Side-chain preferences of a nanobody against an EFTu/EF1A C-terminal domain

The surface covered by this nanobody consists of neighboring loops and a short stretch of strand, with exposed hydrophobic side chains lying among acidic and small polar ones. It belongs to a translation elongation factor EFTu/EF1A C-terminal domain-containing protein from a Flavobacteriales bacterium, and the sequence shown may be a single domain of that protein.

Target sequence: MSTSSEIFAQIAFLSTKNGGRSVPFGQGFSPKLVFDSSPCEYFTIFNLSDSDTLFPGDQIKLQLQIKGNPGIHLHKGASFILLEGQRTIGSGTIMDILSEQ

Starting nanobody (VHH): QVQLQESGGGLVQAGGSLRLSCAASGSEVSLMPMGWYRQAPGKEREFVAGIRLDGETFYADSVKGRFTISRDNDTVYLQMNSLKPEDTAVYYCAAFLLRTEGPRPIDSYWGQGTQVTVSS

In silico complex, binder last:
């Protein structure tokens, strides 16, 4: 069963020197998201076009999709980290929930 | 608005060197990270090198140690050494303005591209 939510979030990507990625990221970037309130990992899809590039150390506000059903953990103001494998590459806060399925 | 113009492409023998230049003009260019991308025929465009405002540089694994990105005011350079036939591609300069407001996180600007051909 697939379930997804669209959120608007503020995200800060770790710089390379602080342990983040060593290369930039663009379309197809699909880190896992972990809410501070739960150990569960959720797949994400970032709303980036094929011409967009983000660099380690960037701070942005953007729309992303969270796959799965986080339940009560999904709310405005919720904090989370972003993972690529076992590496933390950033953190963020939900500013708004745009849709849920 | 931002305009980017690449130059310095051409034909070179394997093992040779080329230096690409990207002249940037427009408001806020001095505030933007910039980078080089390339696209070979039949392949997807790929990241080559990038430089942030604080001077931090980034390279794709395939070019690390051979290519050097640098910036002098509003001009960005890509020094390409030890060129290989697989480096043959159209090279694009790009600049990225991070947004703090509005519907999209990034305004992306691209040049028209310059051809680099490395003969075996």
């Amino acid at each position: 069963m697939s379930t997804s939510s669209e959120i608007f979030a503020q995200i800060a990507f770790l710089s390379t020197k602080n342990g983040g990625r060593s290369v930039p990221f663009g379309q197809g970037f699909s880190p896992k998201l972990v809410f501070d309130s739960s150990p569960c990992e959720y797949f994400t899809i970032f709303n980036l076009s094929d011409s967009d590039t983000l660099f380690p150390g960037d701070q942005i506000k953007l729309q992303l999709q969270i796959k799965g059903n986080p339940g009560i953990h999904l709310h405005k103001g919720a904090s989370f980290i972003l993972l690529e494998g076992q590496r933390t590459i950033g953190s963020g806060t939900i500013m708004d929930i745009l849709s849920e399925q | 608005q931002v305009q980017l113009q690449e130059s310095g492409g051409g034909l070179v023998q394997a093992g040779g060197s080329l230096r690409l230049s990207c002249a940037a003009s427009g408001s806020e260019v001095s505030l933007m990270p910039m980078g080089w991308y390339r696209q070979a025929p039949g392949k997807e465009r790929e990241f080559v090198a990038g430089i942030r405002l604080d001077g931090e540089t980034f390279y794709a694994d395939s070019v690390k140690g051979r290519f050097t990105i640098s910036r002098d005011n509003d001009t960005v350079y890509l020094q390409m050494n030890s060129l290989k036939p697989e480096d043959t591609a159209v090279y694009y300069c790009a600049a990225f303005l991070l947004r703090t407001e509005g519907p999209r996180p990034i305004d992306s600007y691209w040049g028209q591209g310059t051809q680099v051909t490395v003969s075996s």

All structures and binding outcomes here are computational estimates, and none has been measured. Residues are numbered sequentially along each chain, not by an antibody scheme. Each step edits the nanobody and is compared with the baseline, the best design up to that point.

Step 1. L98M/T100V alters CDR3, where L98 packs against target D58 and I60 and T100 only grazes target K61. The predicted effect is negative, and the starting design remains the baseline. The variant has no reliable modelled pose. Flexible methionine may fit less snugly than leucine, but the edits cannot be separated.

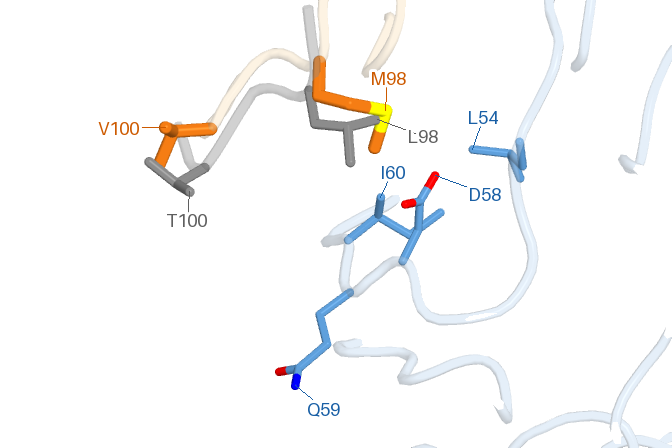
L98M/T100V near target D58 and I60, with old side chains in gray, new ones in orange and target residues in blue. In every panel, a dashed line is a polar contact in that particular model; the text goes by what most predictions agree on, which may be fewer bonds.

Step 2. G50V/L98F adds a side chain at CDR2 residue G50, which brushes target F55, and replaces the leucine resting on target D58 and I60. The pair is predicted to impair binding and is dropped. No dependable pose emerges, and the added bulk at either site could be responsible.

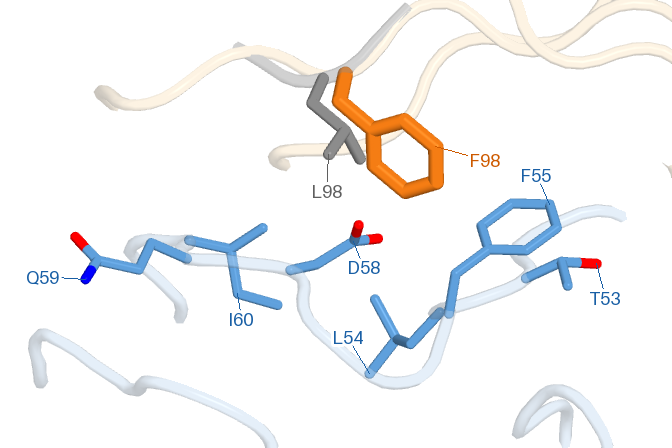
L98F with target L54, F55, D58 and I60.

Step 3. I51P/T100S changes two marginal residues: I51 in CDR2 skims target F55, and T100 skims target K61. This combination is computed to be unfavorable and is not kept. Its placement on the target is uncertain. Proline removes a backbone NH and could distort the strand leading into CDR2, although the serine may also contribute.

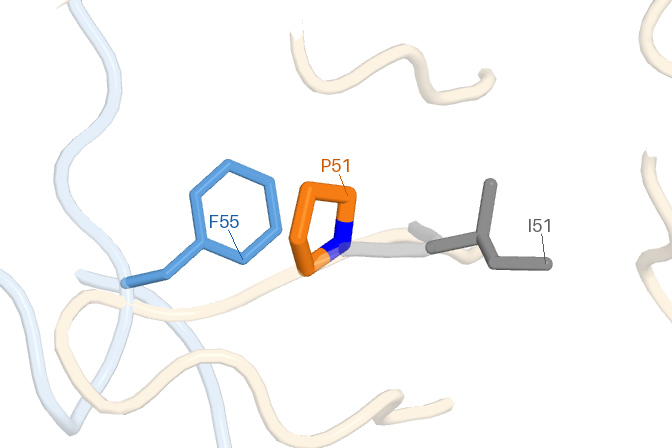
I51P beside target F55, with the variant overlaid on the earlier design's pose.

Step 4. F58L shrinks a CDR2 side chain that lies against target P24, F55 and P56. The edit is predicted to be harmful, so the baseline stands. The complex cannot be modelled with confidence. Aromatic rings stack well on prolines, and leucine may replace that contact poorly in this background.

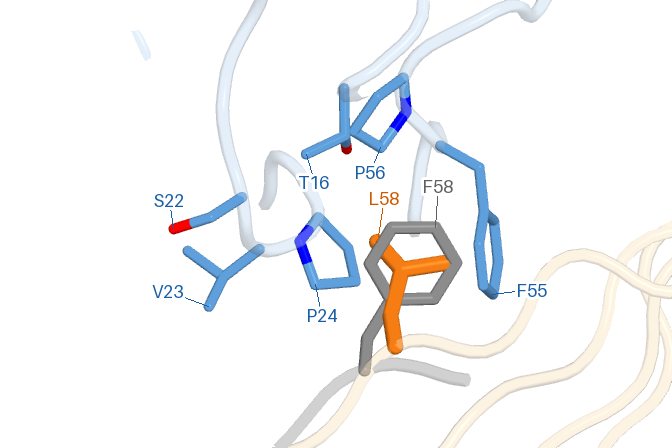
F58L with target P24, F55 and P56.

Step 5. P33K/F58Y combines a change at CDR1 residue P33, which rests on target F55, with a hydroxyl on the ring that covers target P24, F55 and P56. Together they are predicted to be neutral, and neither is retained. K33 keeps the F55 contact and forms a salt bridge with target D58, while Y58 packs as phenylalanine did. Binder I106 gains contact with target I60, but binder W110 loses its hydrogen bond to the target S51 backbone, so gains and losses may cancel.

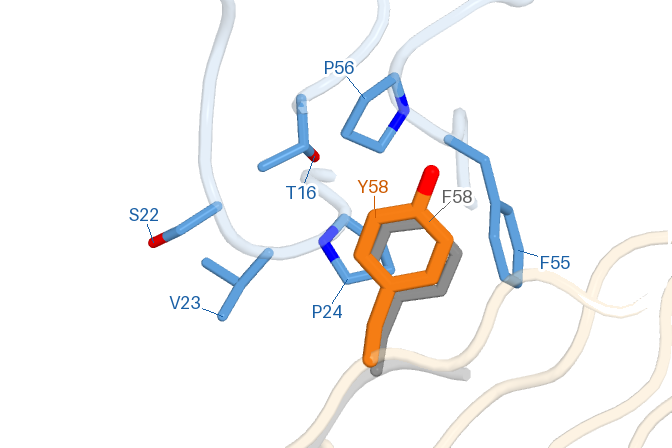
F58Y with target P24, F55 and P56.

Step 6. P33I replaces only the proline on target F55. It is predicted to be beneficial and enters the baseline. I33 still contacts F55, which gains packing from binder framework residue F47 and loses it from binder R52. The branched hydrocarbon plausibly fits the aromatic ring better than proline does.

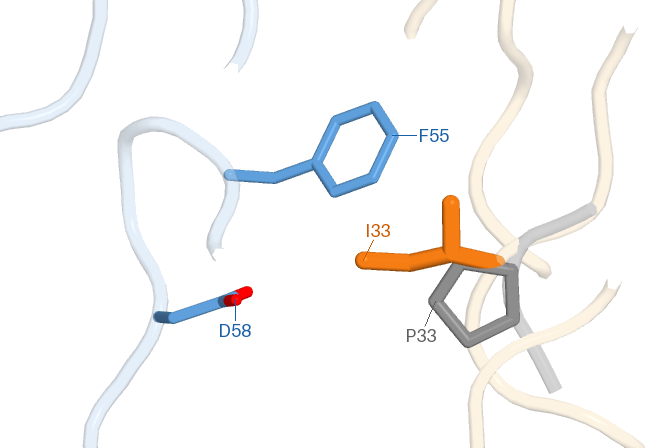
P33I with target F55 and D58.

Step 7. P105I edits a CDR3 proline that sits against target I60 and L62 in the starting model. The predicted effect is strongly negative, and the proline stays. No trustworthy pose is obtained. Since isoleucine is also hydrophobic, the loss may reflect proline's compact shape or its restraint of the loop.

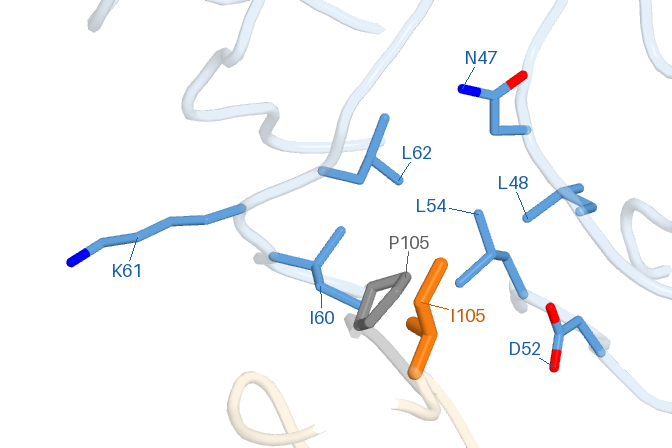
P105I with target L48, D52, I60 and L62.

Step 8. I33F puts an aromatic ring where isoleucine meets target F55. It is predicted to be highly deleterious and is discarded. The model settles on no clear binding mode, possibly because a broad, rigid ring does not fit beside F55.

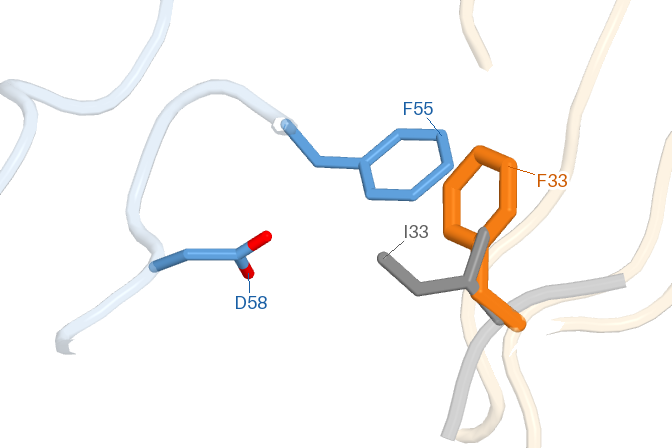
I33F with target F55 and D58.

Step 9. I106T introduces a hydroxyl at a CDR3 position that packs on target D52 and L54. This edit is predicted to improve binding and is carried forward with I33. T106 retains the L54 contact and hydrogen-bonds to target D52 and the target T53 backbone. Binder P105 shifts from target I60 toward D52, and the hydrogen bonds from binder Y37 to target T53 and binder S108 to target D52 disappear. Threonine probably suits this mixed site by satisfying polar groups while keeping a methyl for packing.

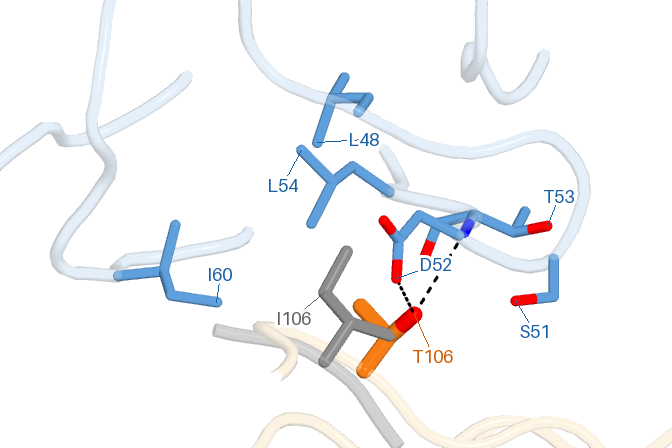
I106T with target D52, T53 and L54.

Step 10. F58L is now made in the I33/T106 background, where the ring contacts target F55 and P56. It is computed to be strongly unfavorable, leaving the baseline unchanged. L58 keeps both contacts and reaches target V23, but binder F47 loses its packing on F55. Poorer enclosure of F55 may contribute, though the contacts hardly explain so large a drop.

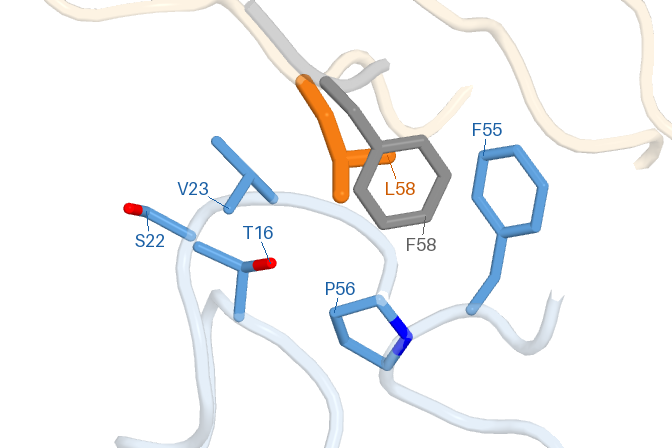
F58L with target V23, F55 and P56.

Step 11. I51Q changes a CDR2 residue that has no persistent target contact in this baseline. The edit is predicted to be deleterious and is not adopted. Glutamine makes no steady contact either, so the interface offers no explanation. This position usually faces the nanobody core, where a polar group could unsettle CDR2.

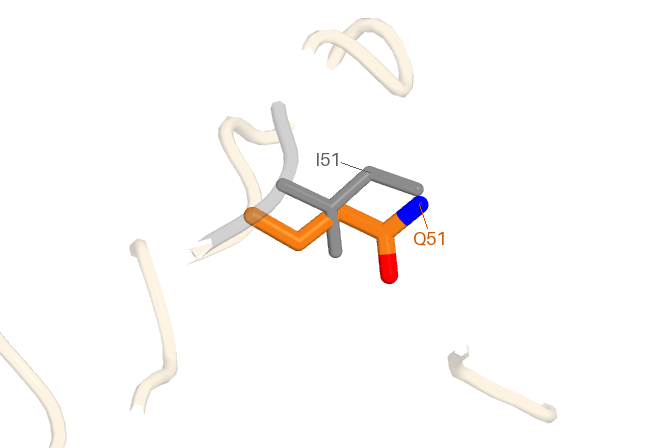
I51Q, with no target residue close enough to be drawn.

Step 12. R52T removes a CDR2 arginine that forms a salt bridge with target D58 and a hydrogen bond to the target P56 backbone. It is predicted to impair binding severely, and arginine is kept. The variant cannot be placed reliably. Short, uncharged threonine presumably cannot replace either interaction.

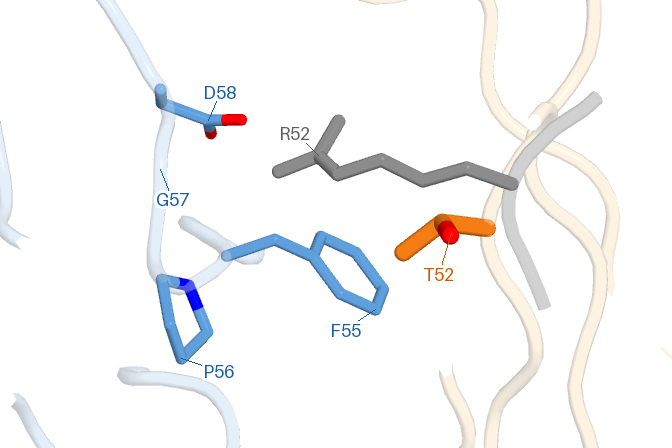
R52T with target P56, G57 and D58.

Step 13. I33N/F58L replaces the isoleucine on target F55 together with the phenylalanine on target F55 and P56. The predicted effect is positive, and N33/L58/T106 becomes the baseline. N33 packs on F55 and hydrogen-bonds to target D58, while L58 covers target V23, P24, F55 and P56. Binder R52 gains packing on target F55 and G57 and a hydrogen bond to the G57 backbone, although binder F47 leaves F55. The variant differs from that of step 10 only at position 33, so asparagine is what makes leucine acceptable, perhaps by organizing the contacts around D58. Whether leucine outperforms phenylalanine alongside N33 is untested.

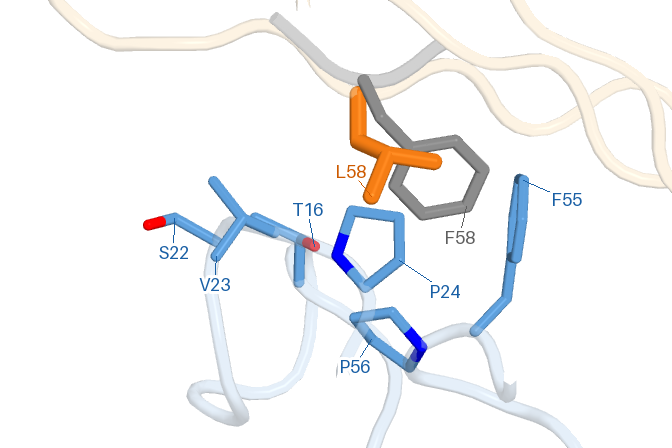
F58L with target V23, P24, F55 and P56.

Step 14. N33R/L58W enlarges both the residue contacting target F55 and D58 and the residue covering target V23, P24, F55 and P56. The pair is predicted to be very harmful and is rejected. No credible pose results. Crowding around F55 is plausible, but cannot be assigned to either edit.

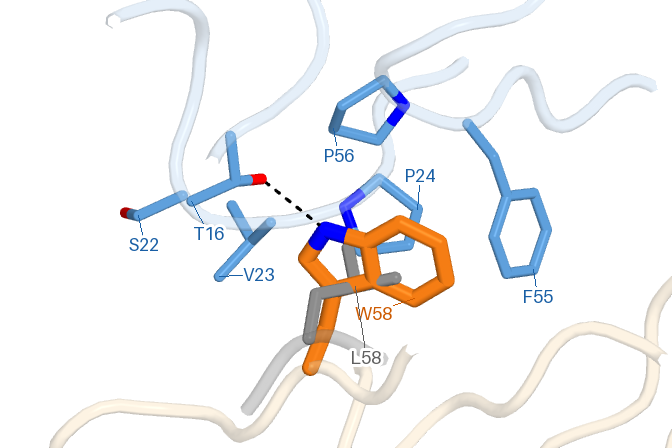
L58W with target V23, P24, F55 and P56.

Step 15. T106I restores the original residue where threonine hydrogen-bonds to target D52 and T53 and packs on target L54. The predicted effect is strongly negative, so T106 remains. I106 packs on target D52, L54 and I60, and the starting hydrogen bonds of binder Y37, S108 and W110 return. However, those of threonine vanish, as do the links from binder E56 to target K17 and binder R104 to target S51. As in step 9, the polar arrangement around threonine appears to be worth more than extra hydrophobic contact.

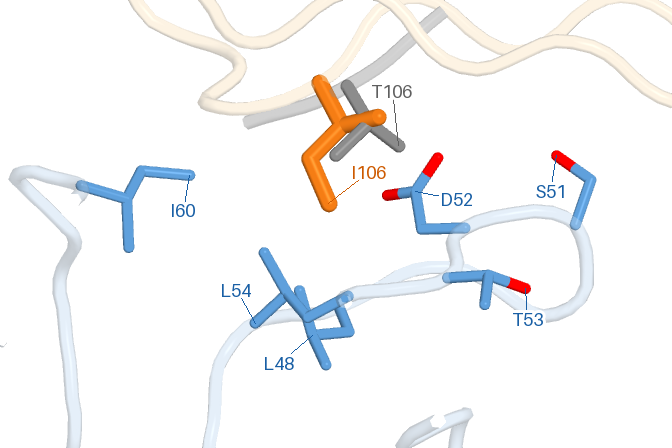
T106I with target D52, T53, L54 and I60.

Step 16. L98W enlarges the CDR3 leucine lying on target D58 and I60. It is computed to be highly unfavorable and is set aside. W98 keeps both contacts and adds target Q59, while binder P105 gains contact with target L54. These additions do not account for the loss, though the large ring may strain the loop.

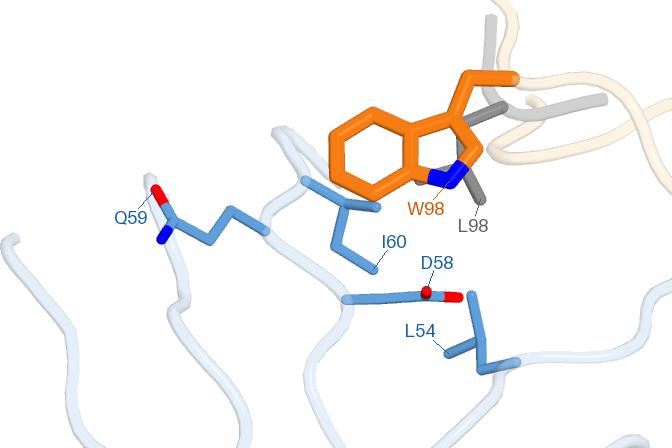
L98W with target D58, Q59 and I60.

Step 17. Y59T/L98Y changes CDR2 residue Y59, which lightly touches target S22 and V23, and the leucine on target D58 and I60. The edits are predicted to impair binding greatly, and the baseline holds. T59 only grazes S22, while Y98 keeps leucine's packing and hydrogen-bonds to D58. The result is consistent with a poor fit for aromatics at position 98, but Y59T may share the responsibility.

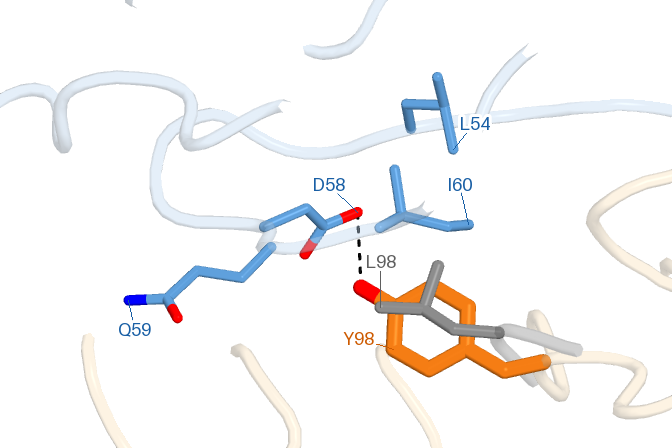
L98Y with target D58, Q59 and I60.

The best design is that of step 13, which carries P33N/F58L/I106T relative to the start. It is predicted to bind far better than the starting nanobody, and its interface is modelled with confidence.

Final sequence: QVQLQESGGGLVQAGGSLRLSCAASGSEVSLMNMGWYRQAPGKEREFVAGIRLDGETLYADSVKGRFTISRDNDTVYLQMNSLKPEDTAVYYCAAFLLRTEGPRPTDSYWGQGTQVTVSS

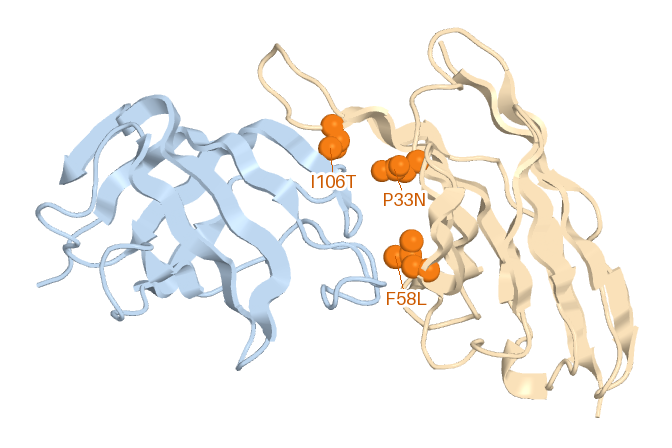
The final complex, with the target in pale blue, the nanobody in pale orange and the side chains that differ from the start as orange spheres.

The predictions favor a binder that surrounds target F55 with well-fitted side chains and supplies polar partners to target D58 and D52. Binder N33, R52, L58 and F96 enclose F55, with the small amide at 33 and the long, positive side chain at 52 also engaging D58. Position 58 suits a hydrophobic residue over target P24 and P56, with leucine favored only in the company of N33. In CDR3, the preferred residues are leucine at 98 against target I60, proline at 105 against target L48 and L62, and threonine at 106 for hydrogen bonds to target D52 and T53. Binder E56, R104 and S108 add polar contacts at the rim, though they were not varied.

The predictions argue against bulky aromatics at binder positions 33 and 98, loss of R52 or P105, isoleucine at 106, and replacement of I51 with a polar residue. Extra contacts alone do not ensure better predicted binding, and an edit that is unfavorable by itself can be accommodated once a neighboring residue changes.